The target was the LytR cell envelope-related transcriptional attenuator from Kribbella.

Target sequence: MPSSAPASEPTPTTAPSTGASIPPSERPAVEMYNNTSRKGLAEDVSIRARQAGWTVAGADNWHGKIVGSTVYYPPGMQSEAAQLAKDIAISRTKDALANMKKDRLTVILTTDYAG

Starting antibody Fv, with its heavy chain (HC) and light chain (LC) each numbered sequentially: VH: QVQLVQSGAEVKKPGSSVKVSCKASGGTFREYVISWVRQAPGQGLEWMGWINVYEDYTNYAQKFQGRVIITADESSNTAYMELNSLKSEDTAVYYCAKDRDDFTGSPSGSSSDVLDIWGQGTMVTVSS VL: DIVLTQTPLSLPVSLGDQASISCRSSQSLLDDDGETFLHWYLQKPGQSPKLLIYKVSDRASGVPDRFSGSGSGTDFTLKISRVEAEDLGVYFCSQEGLDKPITFGAGTKLELK

Modelled complex:
């Protein structure tokens, strides 16, 4: 006689969906860059990122002409970039540029940043 | 080698518009930031605005806001500057110039953000 | 907008002279990283401007070492140690600050006299 099928998992409750979060111990470091003349912007957003559980390895200035604030990610870190972008209220994610470190996420903040 | 070649001289009446072209060769045009700079006869240089070609993102000098339109066409490697409602004071040589850095930039200590490649200039004469 | 004031507007020289051109900014050009995007161009008659010096003191490719730039904050200088005939023309300073319109000085005409 055939064996019985395994039991199915219970249905989750109807709480608001927050999606799966990447555990902090699995997250890459973050470098935070200010591409504006607003003093202290990279430091302020670094505080927000740390409050969301990210390790910010540095804050500095960037000199570019990009249209909006962006989280850049090396190959294999797109999910982490998406979560960081959500945590710091940035909508753009892009592949890391050649001058960016390959072991971390890089954030460039522009004048569009509202918080 | 990157080169910028502009359209020929134009004579215009007051109240009309002019559209100057700037064709790039020798590089990857969509990475460029192109500025437009004018020079009235016997006068200095006046920046009008720039375009980030790939993102179609422009920044205009306040003096020209509302009268200038800077555009780019990736398929032809050509940037354009259109100046509307021409006045005699708009008589000038109009230059396009490429920023040394691409639009994505770099850390400030590594940046060479400067206009290093210039077109030959386009004389626009506005006379009644 | 940042105003750049050049002095002198006309600089008569003899060949072999030292020449010095000043550019003064209406506000400091020193950014928070200690960088300054102050540039110098030479425009010869009938030609487009050509980059000479960028970021205060860095010579563009092919520019002879008789050209030097210096300065900080609001005060900048271009020096030519020994003027040659090919150096004659109009010199412009320019700034390209973060989030700011690009601006130019009015120019300094280096001419024989």
């Amino acid at each position: 006689m055939p064996s019985s099928a395994p039991a199915s998992e219970p249905t989750p409750t109807t709480a608001p969906s927050t999606g799966a979060s990447i555990p902090p111990s699995e997250r890459p470091a973050v470098e935070m860059y200010n591409n504006t003349s607003r003093k202290g912007l990279a430091e302020d957003v670094s505080i927000r990122a740390r409050q969301a559980g990210w390790t910010v390895a540095g804050a500095d200035n960037w000199h570019g002409k990009i249209v909006g604030s962006t989280v850049y990610y090396p190959p294999g870190m797109q999910s982490e970039a998406a979560q960081l972008a959500k945590d710091i209220a940035i909508s753009r994610t892009k592949d890391a540029l050649a001058n960016m470190k390959k072991d971390r996420l890089t954030v460039i903040l522009t004048t569009d940043y509202a918080g | 080698q990157v080169q910028l070649v502009q359209s020929g001289a134009e004579v215009k009446k007051p109240g009309s518009s002019v559209k100057v072209s700037c064709k790039a060769s020798g590089g990857t045009f969509r990475e460029y930031v192109i500025s437009w700079v004018r020079q009235a006869p016997g006068q200095g240089l006046e920046w009008m605005g720039w375009i980030n070609v790939y993102e179609d993102y422009t920044n205009y000098a306040q003096k020209f806001q509302g009268r200038v339109i800077i555009t780019a066409d990736e398929s032809s490697n050509t940037a354009y500057m259109e100046l509307n409602s021409l006045k005699s004071e708009d008589t000038a040589v109009y230059y396009c110039a490429k920023d040394r850095d691409d639009f994505t930039g770099s850390p400030s200590g590594s940046s060479s953000d400067v206009l290093d490649i210039w077109g030959q200039g386009t004389m626009v004469t506005v006379s009644s | 907008d940042i105003v750049l004031t050049q002095t002198p507007l006309s600089l008569p020289v003899s060949l072999g002279d030292q020449a010095s051109i000043s550019c003064r900014s209406s506000q400091s050009l020193l950014d928070d990283d200690g960088e300054t995007f102050l540039h110098w161009y030479l425009q010869k008659p009938g030609q487009s401007p050509k980059l000479l010096i960028y970021k205060v003191s860095d010579r563009a490719s092919g520019v002879p070492d008789r050209f030097s730039g210096s300065g900080s904050g609001t005060d900048f200088t271009l020096k030519i140690s020994r003027v040659e005939a090919e150096d004659l023309g109009v010199y412009f300073c320019s700034q390209e600050g973060l989030d700011k319109p690009i601006t130019f000085g009015a120019g300094t005409k280096l001419e024989l006299k």

All structures and binding effects described here were predicted by computation, and none were measured in an experiment.

The first candidate put leucine in place of LC Phe37 and serine in place of LC Asp99. The modelled interaction got much weaker, so the starting design remained the baseline. Phe37 had rested against target His63, while Asp99 had hydrogen-bonded to target Ser37 and touched Thr36 and Thr111. The altered antibody could not be placed reliably on the target, leaving no new contacts to compare.

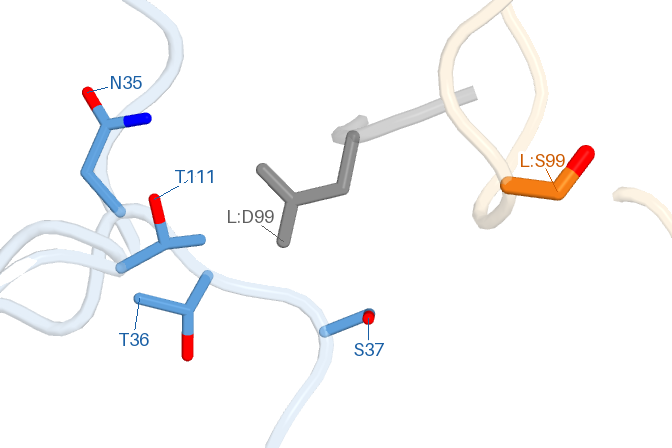
Serine in place of LC Asp99, overlaid on the starting pose near target Asn35, Thr36, Ser37 and Thr111, with the old side chain gray, the new one orange and target residues blue. Throughout, dashed lines are the polar contacts of just the one model drawn; the text counts only contacts that most of the models share.

Next came phenylalanine in place of HC Trp50, methionine in place of HC Pro107 and glycine in place of LC Asp32. The modelled interface improved, and all three entered the baseline. Phe50 kept the contact with target Lys65, Met107 lay against target Gly58 and Ala59 where proline had met Tyr33 and Trp62, and LC position 32 stayed peripheral. The antibody shifted, giving up some backbone hydrogen bonds but bringing HC Glu31 to target Leu97 and Ala98, and HC Tyr54 to target Lys94. That new fit may explain the gain, though no single change could be credited.

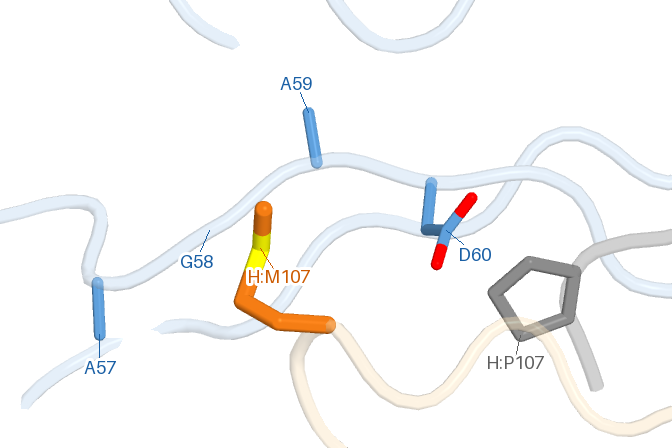
Methionine in place of HC Pro107, beside target Ala57, Gly58, Ala59 and Asp60.

Aspartate in place of HC Glu31, together with valine in place of HC Tyr57, was computed to be unfavorable and was dropped. Aspartate lost glutamate's packing against target Leu97 and Ala98, along with its hydrogen bond to the Ala98 backbone. Tyrosine had stretched across target Lys65, Ile66 and Val67, whereas valine met only Val67. Both replacements probably lacked the necessary reach.

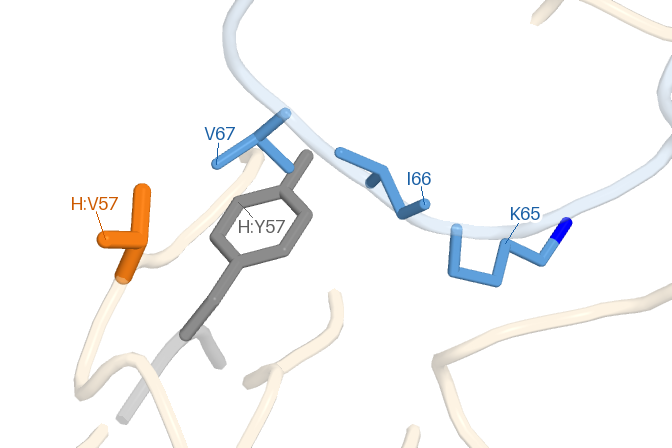
Valine in place of HC Tyr57, with target Lys65, Ile66 and Val67.

With glycine in place of HC Ser111 and tyrosine in place of LC Phe37, the result was a large predicted loss, and the baseline stood. Serine had touched target His63 and hydrogen-bonded to its backbone, while glycine, having no side chain, made no lasting contact. Tyrosine still lay against His63, but the antibody moved, separating HC Glu31 from target Leu97 and HC Phe103 from target Tyr33 and Met100.

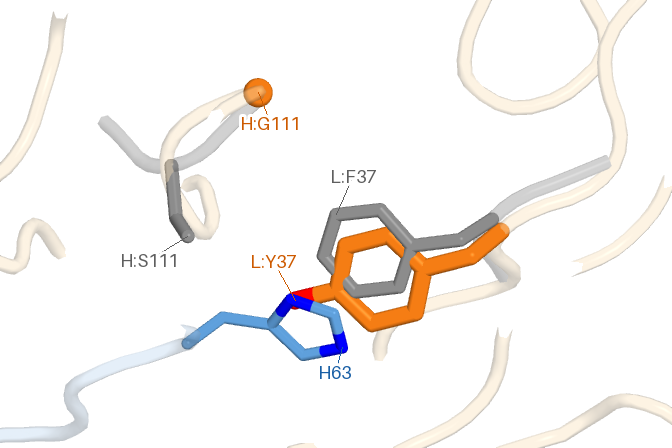
Glycine in place of HC Ser111 and tyrosine in place of LC Phe37, around target His63.

The fifth candidate carried histidine in place of both HC Tyr54 and HC Phe103. This brought a predicted gain and became the baseline. His54 preserved tyrosine's contacts with target Lys94, Leu97 and the Asp95 backbone, adding packing against Asp95 and a hydrogen bond from its own backbone to Lys94. His103 covered less of the target than phenylalanine had, but stayed against Trp62 and bonded through its backbone to Asn99. Elsewhere, HC Arg30 formed a salt bridge with target Asp95, and HC Glu55 regained a hydrogen bond to the target's Val67 backbone. The added polar contacts plausibly outweighed the lost packing.

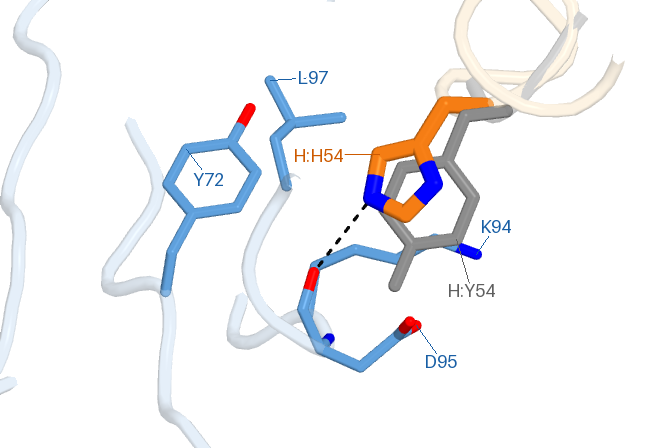
Histidine in place of HC Tyr54, among target Tyr72, Lys94, Asp95 and Leu97.

Serine in place of HC Val33 and tryptophan in place of LC Gly32 made the modelled interface deteriorate sharply, and neither was kept. Serine, like valine, only grazed target Lys65. Tryptophan spread over target Asn35, Thr36, Ser37, Asn61 and His63, where glycine had merely brushed Lys39. Yet HC His54 lost its bond to target Lys94, and HC His103 let go of target Trp62 and Asn99. The bulky ring may have won its contacts at the heavy chain's expense.

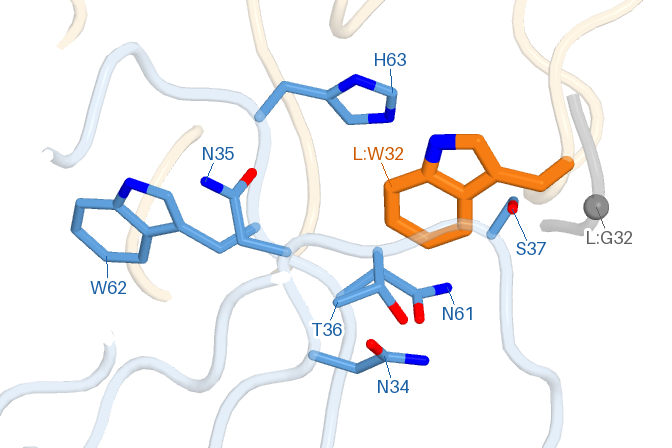
Tryptophan in place of LC Gly32, near target Asn35, Thr36, Ser37, Asn61 and His63.

Another candidate combined leucine in place of HC Phe50, glycine in place of HC Ser111 and asparagine in place of LC Gly32. It was computed to be strongly unfavorable and was set aside. Leucine still met target Lys65, and asparagine gained packing against target Ser37 and Lys39. However, glycine again removed the hydrogen bond to the target's His63 backbone, while HC Glu55 lost its bond to target Val67 and HC Tyr57 slipped off target Ile66.

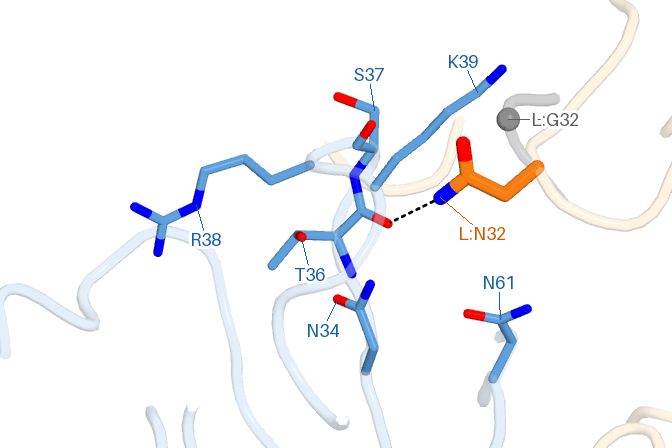
Asparagine in place of LC Gly32, near target Thr36, Ser37, Arg38 and Lys39.

Phenylalanine in place of HC Glu31 was then tried with asparagine in place of both HC Gly105 and LC Phe37. The modelled interaction became far weaker, leaving the baseline unchanged. Phe31 still covered target Leu97 and Ala98, but its nonpolar ring could not reproduce glutamate's hydrogen bond. Neither asparagine held a stable contact, so the aromatic packing against target His63 was gone. In the shifted pose, LC Asp33 bonded to His63, but HC His54 and His103 lost their bonds to target Lys94 and Asn99.

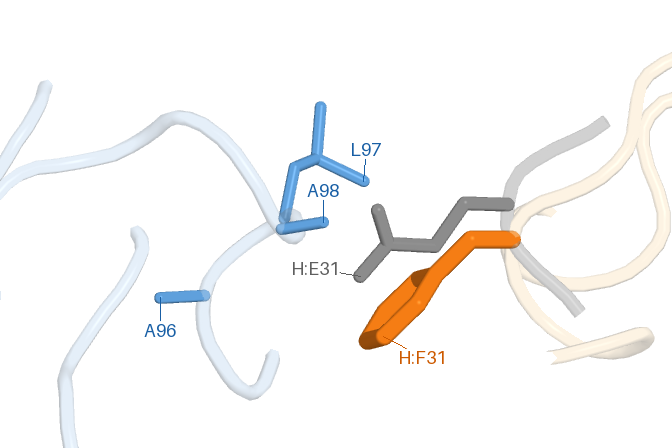
Phenylalanine in place of HC Glu31, beside target Ala96, Leu97 and Ala98.

Tyrosine in place of HC Glu55, paired with tryptophan in place of HC Gly105, gave a large predicted loss and was discarded. Glu55 had formed a salt bridge with target Arg92 and hydrogen bonds to Tyr72 and the Val67 backbone, while Gly105 had only skimmed the target. No dependable structure emerged for the complex, so lost charge and excess bulk were only possible explanations.

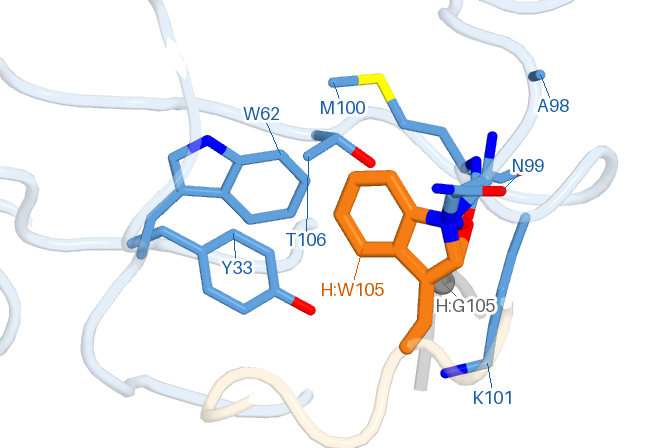
Tryptophan in place of HC Gly105, with target residues including Tyr33, Trp62, Asn99 and Lys101.

The tenth candidate had methionine in place of HC Thr58 and asparagine in place of HC Asp99. The modelled interface deteriorated greatly, and the baseline held. Position 58 had no consistent target contact before or after. Asp99, however, had formed a salt bridge with target Lys65, which the similarly sized but neutral asparagine could not retain. The pose moved, and HC Ser111 and Asp113 lost their hydrogen bonds to target His63. The missing charge was the likelier cause, although it was not tested alone.

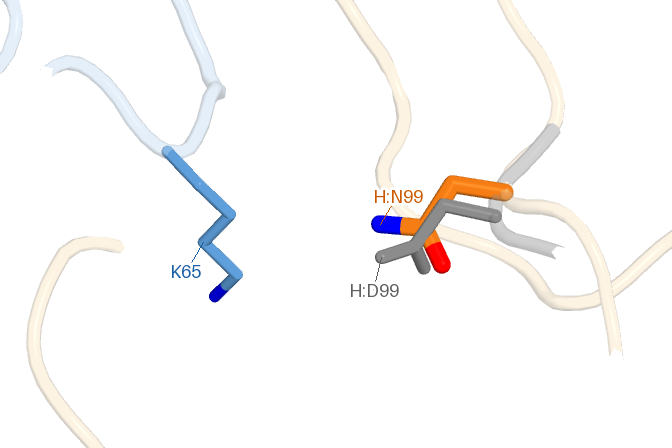
Asparagine in place of HC Asp99, next to target Lys65.

Glutamate in place of HC Asp101 and methionine in place of HC His103 left the modelled interaction essentially unchanged, and they were not adopted. The longer acid lost aspartate's hydrogen bond to target Asn99. Methionine packed against that same residue, giving up histidine's backbone bond to it and its contact with target Trp62. The new packing may have compensated, or the old contacts may have contributed little.

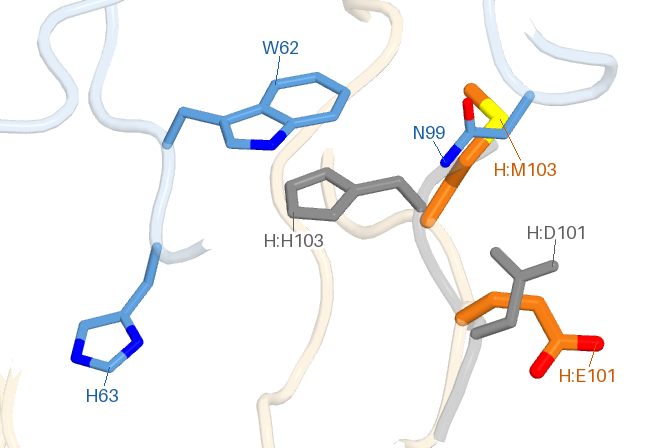
Methionine in place of HC His103 and glutamate in place of HC Asp101, with target Trp62, His63 and Asn99.

Then came asparagine in place of HC Glu55, phenylalanine in place of HC His103 and isoleucine in place of LC Leu98. The combination was computed to be highly unfavorable and went no further. Asparagine lacked the charge that had paired with target Arg92. The other changes fell where His103 had met target Trp62 and Asn99, and where Leu98 had nestled against target Asn35, Thr36 and His63. The new pose was too uncertain to show which contacts survived.

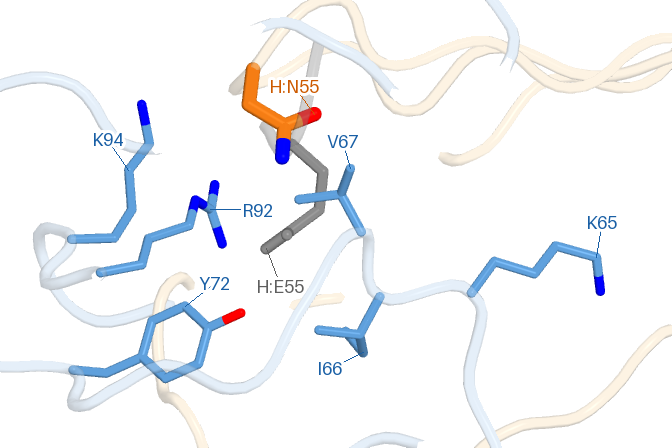
Asparagine in place of HC Glu55, overlaid on the baseline pose near target Ile66, Val67, Tyr72 and Arg92.

A candidate with glutamine in place of HC Tyr57, valine in place of HC Gly105 and asparagine in place of LC Phe37 produced a steep predicted loss and was not kept. Glutamine hydrogen-bonded to the target's Val67 backbone but gave up the ring's coverage of Lys65 and Ile66. Valine hardly reached target Asn99, and asparagine again lost the packing against target His63. The antibody settled differently, and new hydrogen bonds from HC Glu55 and LC Asp33 apparently could not make up for what was lost.

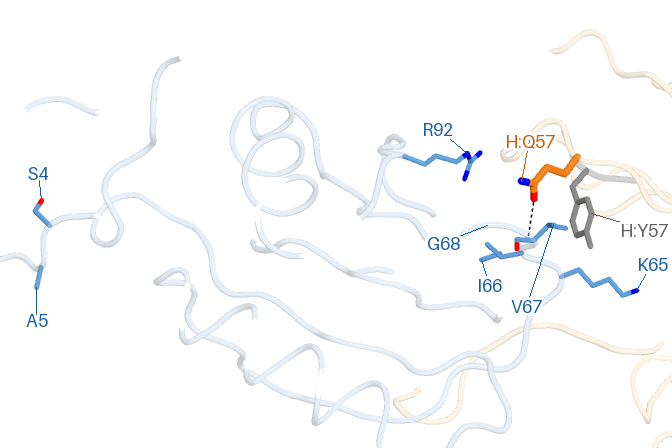
Glutamine in place of HC Tyr57, near target Lys65, Ile66, Val67 and Arg92.

With isoleucine in place of HC Glu55 and asparagine in place of HC Asp99, the modelled interaction got much weaker, and the baseline stayed. These changes removed the acids that had paired with target Arg92 and Lys65, respectively. The complex could not be modelled with confidence, but the result fit the earlier losses seen whenever either charge was removed.

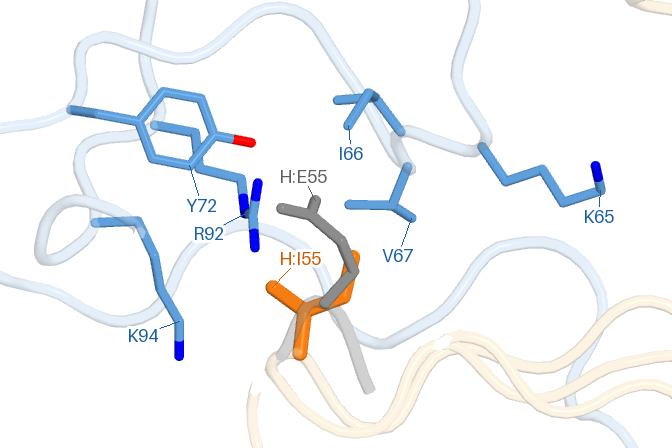
Isoleucine in place of HC Glu55, overlaid on the baseline pose near target Ile66, Val67, Tyr72 and Arg92.

Tryptophan in place of HC Phe50, serine in place of HC Gly105 and tyrosine in place of LC Phe37 together gave a predicted loss and were dropped. Tryptophan kept the contact with target Lys65, and serine only brushed target Tyr33. Tyrosine retained the packing against target His63 and added a hydrogen bond to it. Packing lost elsewhere may have cost more, as HC His103 left target Trp62, LC Asp33 left target Asn61 and LC Leu98 left target Thr36.

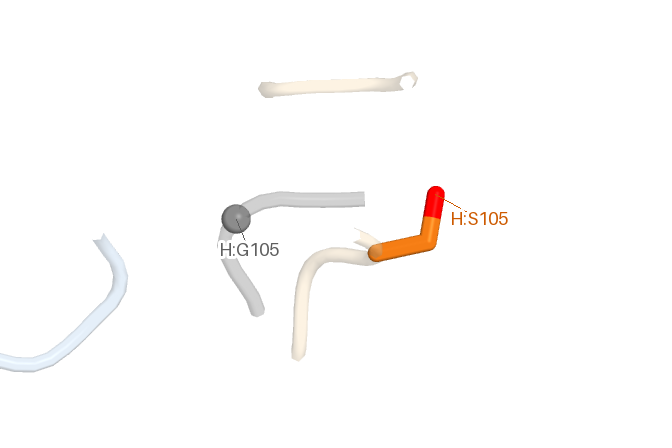
Serine in place of HC Gly105, with no target residue near enough to be drawn.

Valine in place of HC Thr104 and asparagine in place of HC Ser111 were computed to be about neutral, so the baseline was retained. Threonine had only grazed target Asn99, leaving valine little to lose. Asparagine, unlike the glycine tried earlier, preserved the hydrogen bond to the target's His63 backbone and also packed against that residue. This suggested that the bond mattered more than which small polar side chain supplied it.

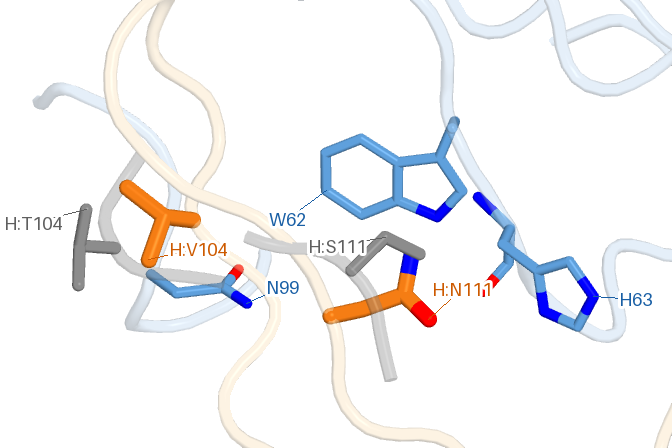
Asparagine in place of HC Ser111 and valine in place of HC Thr104, with target Trp62, His63 and Asn99.

The best design overall was the fifth candidate, a large predicted gain over the start with a confidently modelled interface. It carried phenylalanine in place of HC Trp50, histidine in place of HC Tyr54 and HC Phe103, methionine in place of HC Pro107 and glycine in place of LC Asp32.

Final sequence: VH: QVQLVQSGAEVKKPGSSVKVSCKASGGTFREYVISWVRQAPGQGLEWMGFINVHEDYTNYAQKFQGRVIITADESSNTAYMELNSLKSEDTAVYYCAKDRDDHTGSMSGSSSDVLDIWGQGTMVTVSS VL: DIVLTQTPLSLPVSLGDQASISCRSSQSLLDGDGETFLHWYLQKPGQSPKLLIYKVSDRASGVPDRFSGSGSGTDFTLKISRVEAEDLGVYFCSQEGLDKPITFGAGTKLELK

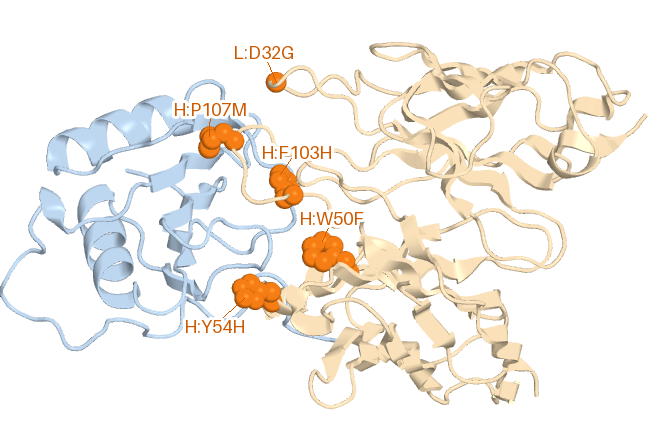
The whole final complex, with the target pale blue, the binder pale orange and side chains that differ from the start as orange spheres.

Because every candidate combined changes, the preferences at individual positions remained inferences. Above all, the predictions favored acids facing the target's basic residues: HC Asp99, HC Asp113 and LC Glu96 around Lys65, and HC Glu55 at Arg92. They favored aromatic rings alongside, with HC Phe50 against target Lys65 and HC Tyr57 spanning Lys65 to Val67. Target His63 was best served by phenylalanine at LC position 37 and a hydrogen-bonding serine or asparagine at HC position 111, with LC Leu98 packed close by. Along the target's Lys94 to Ala98 stretch, the favored partners were HC Arg30, Glu31 and His54, polar residues long enough to reach it.

The predictions tolerated some variation at HC positions 101, 103 and 104. They went against candidates that neutralized HC Glu55 or Asp99, removed the ring of HC Tyr57, replaced LC Phe37, cut HC Ser111 back to glycine, or enlarged HC Gly105 or LC Gly32. On this target, they favored new contacts when the existing salt bridges and the packing from His63 to Val67 stayed intact.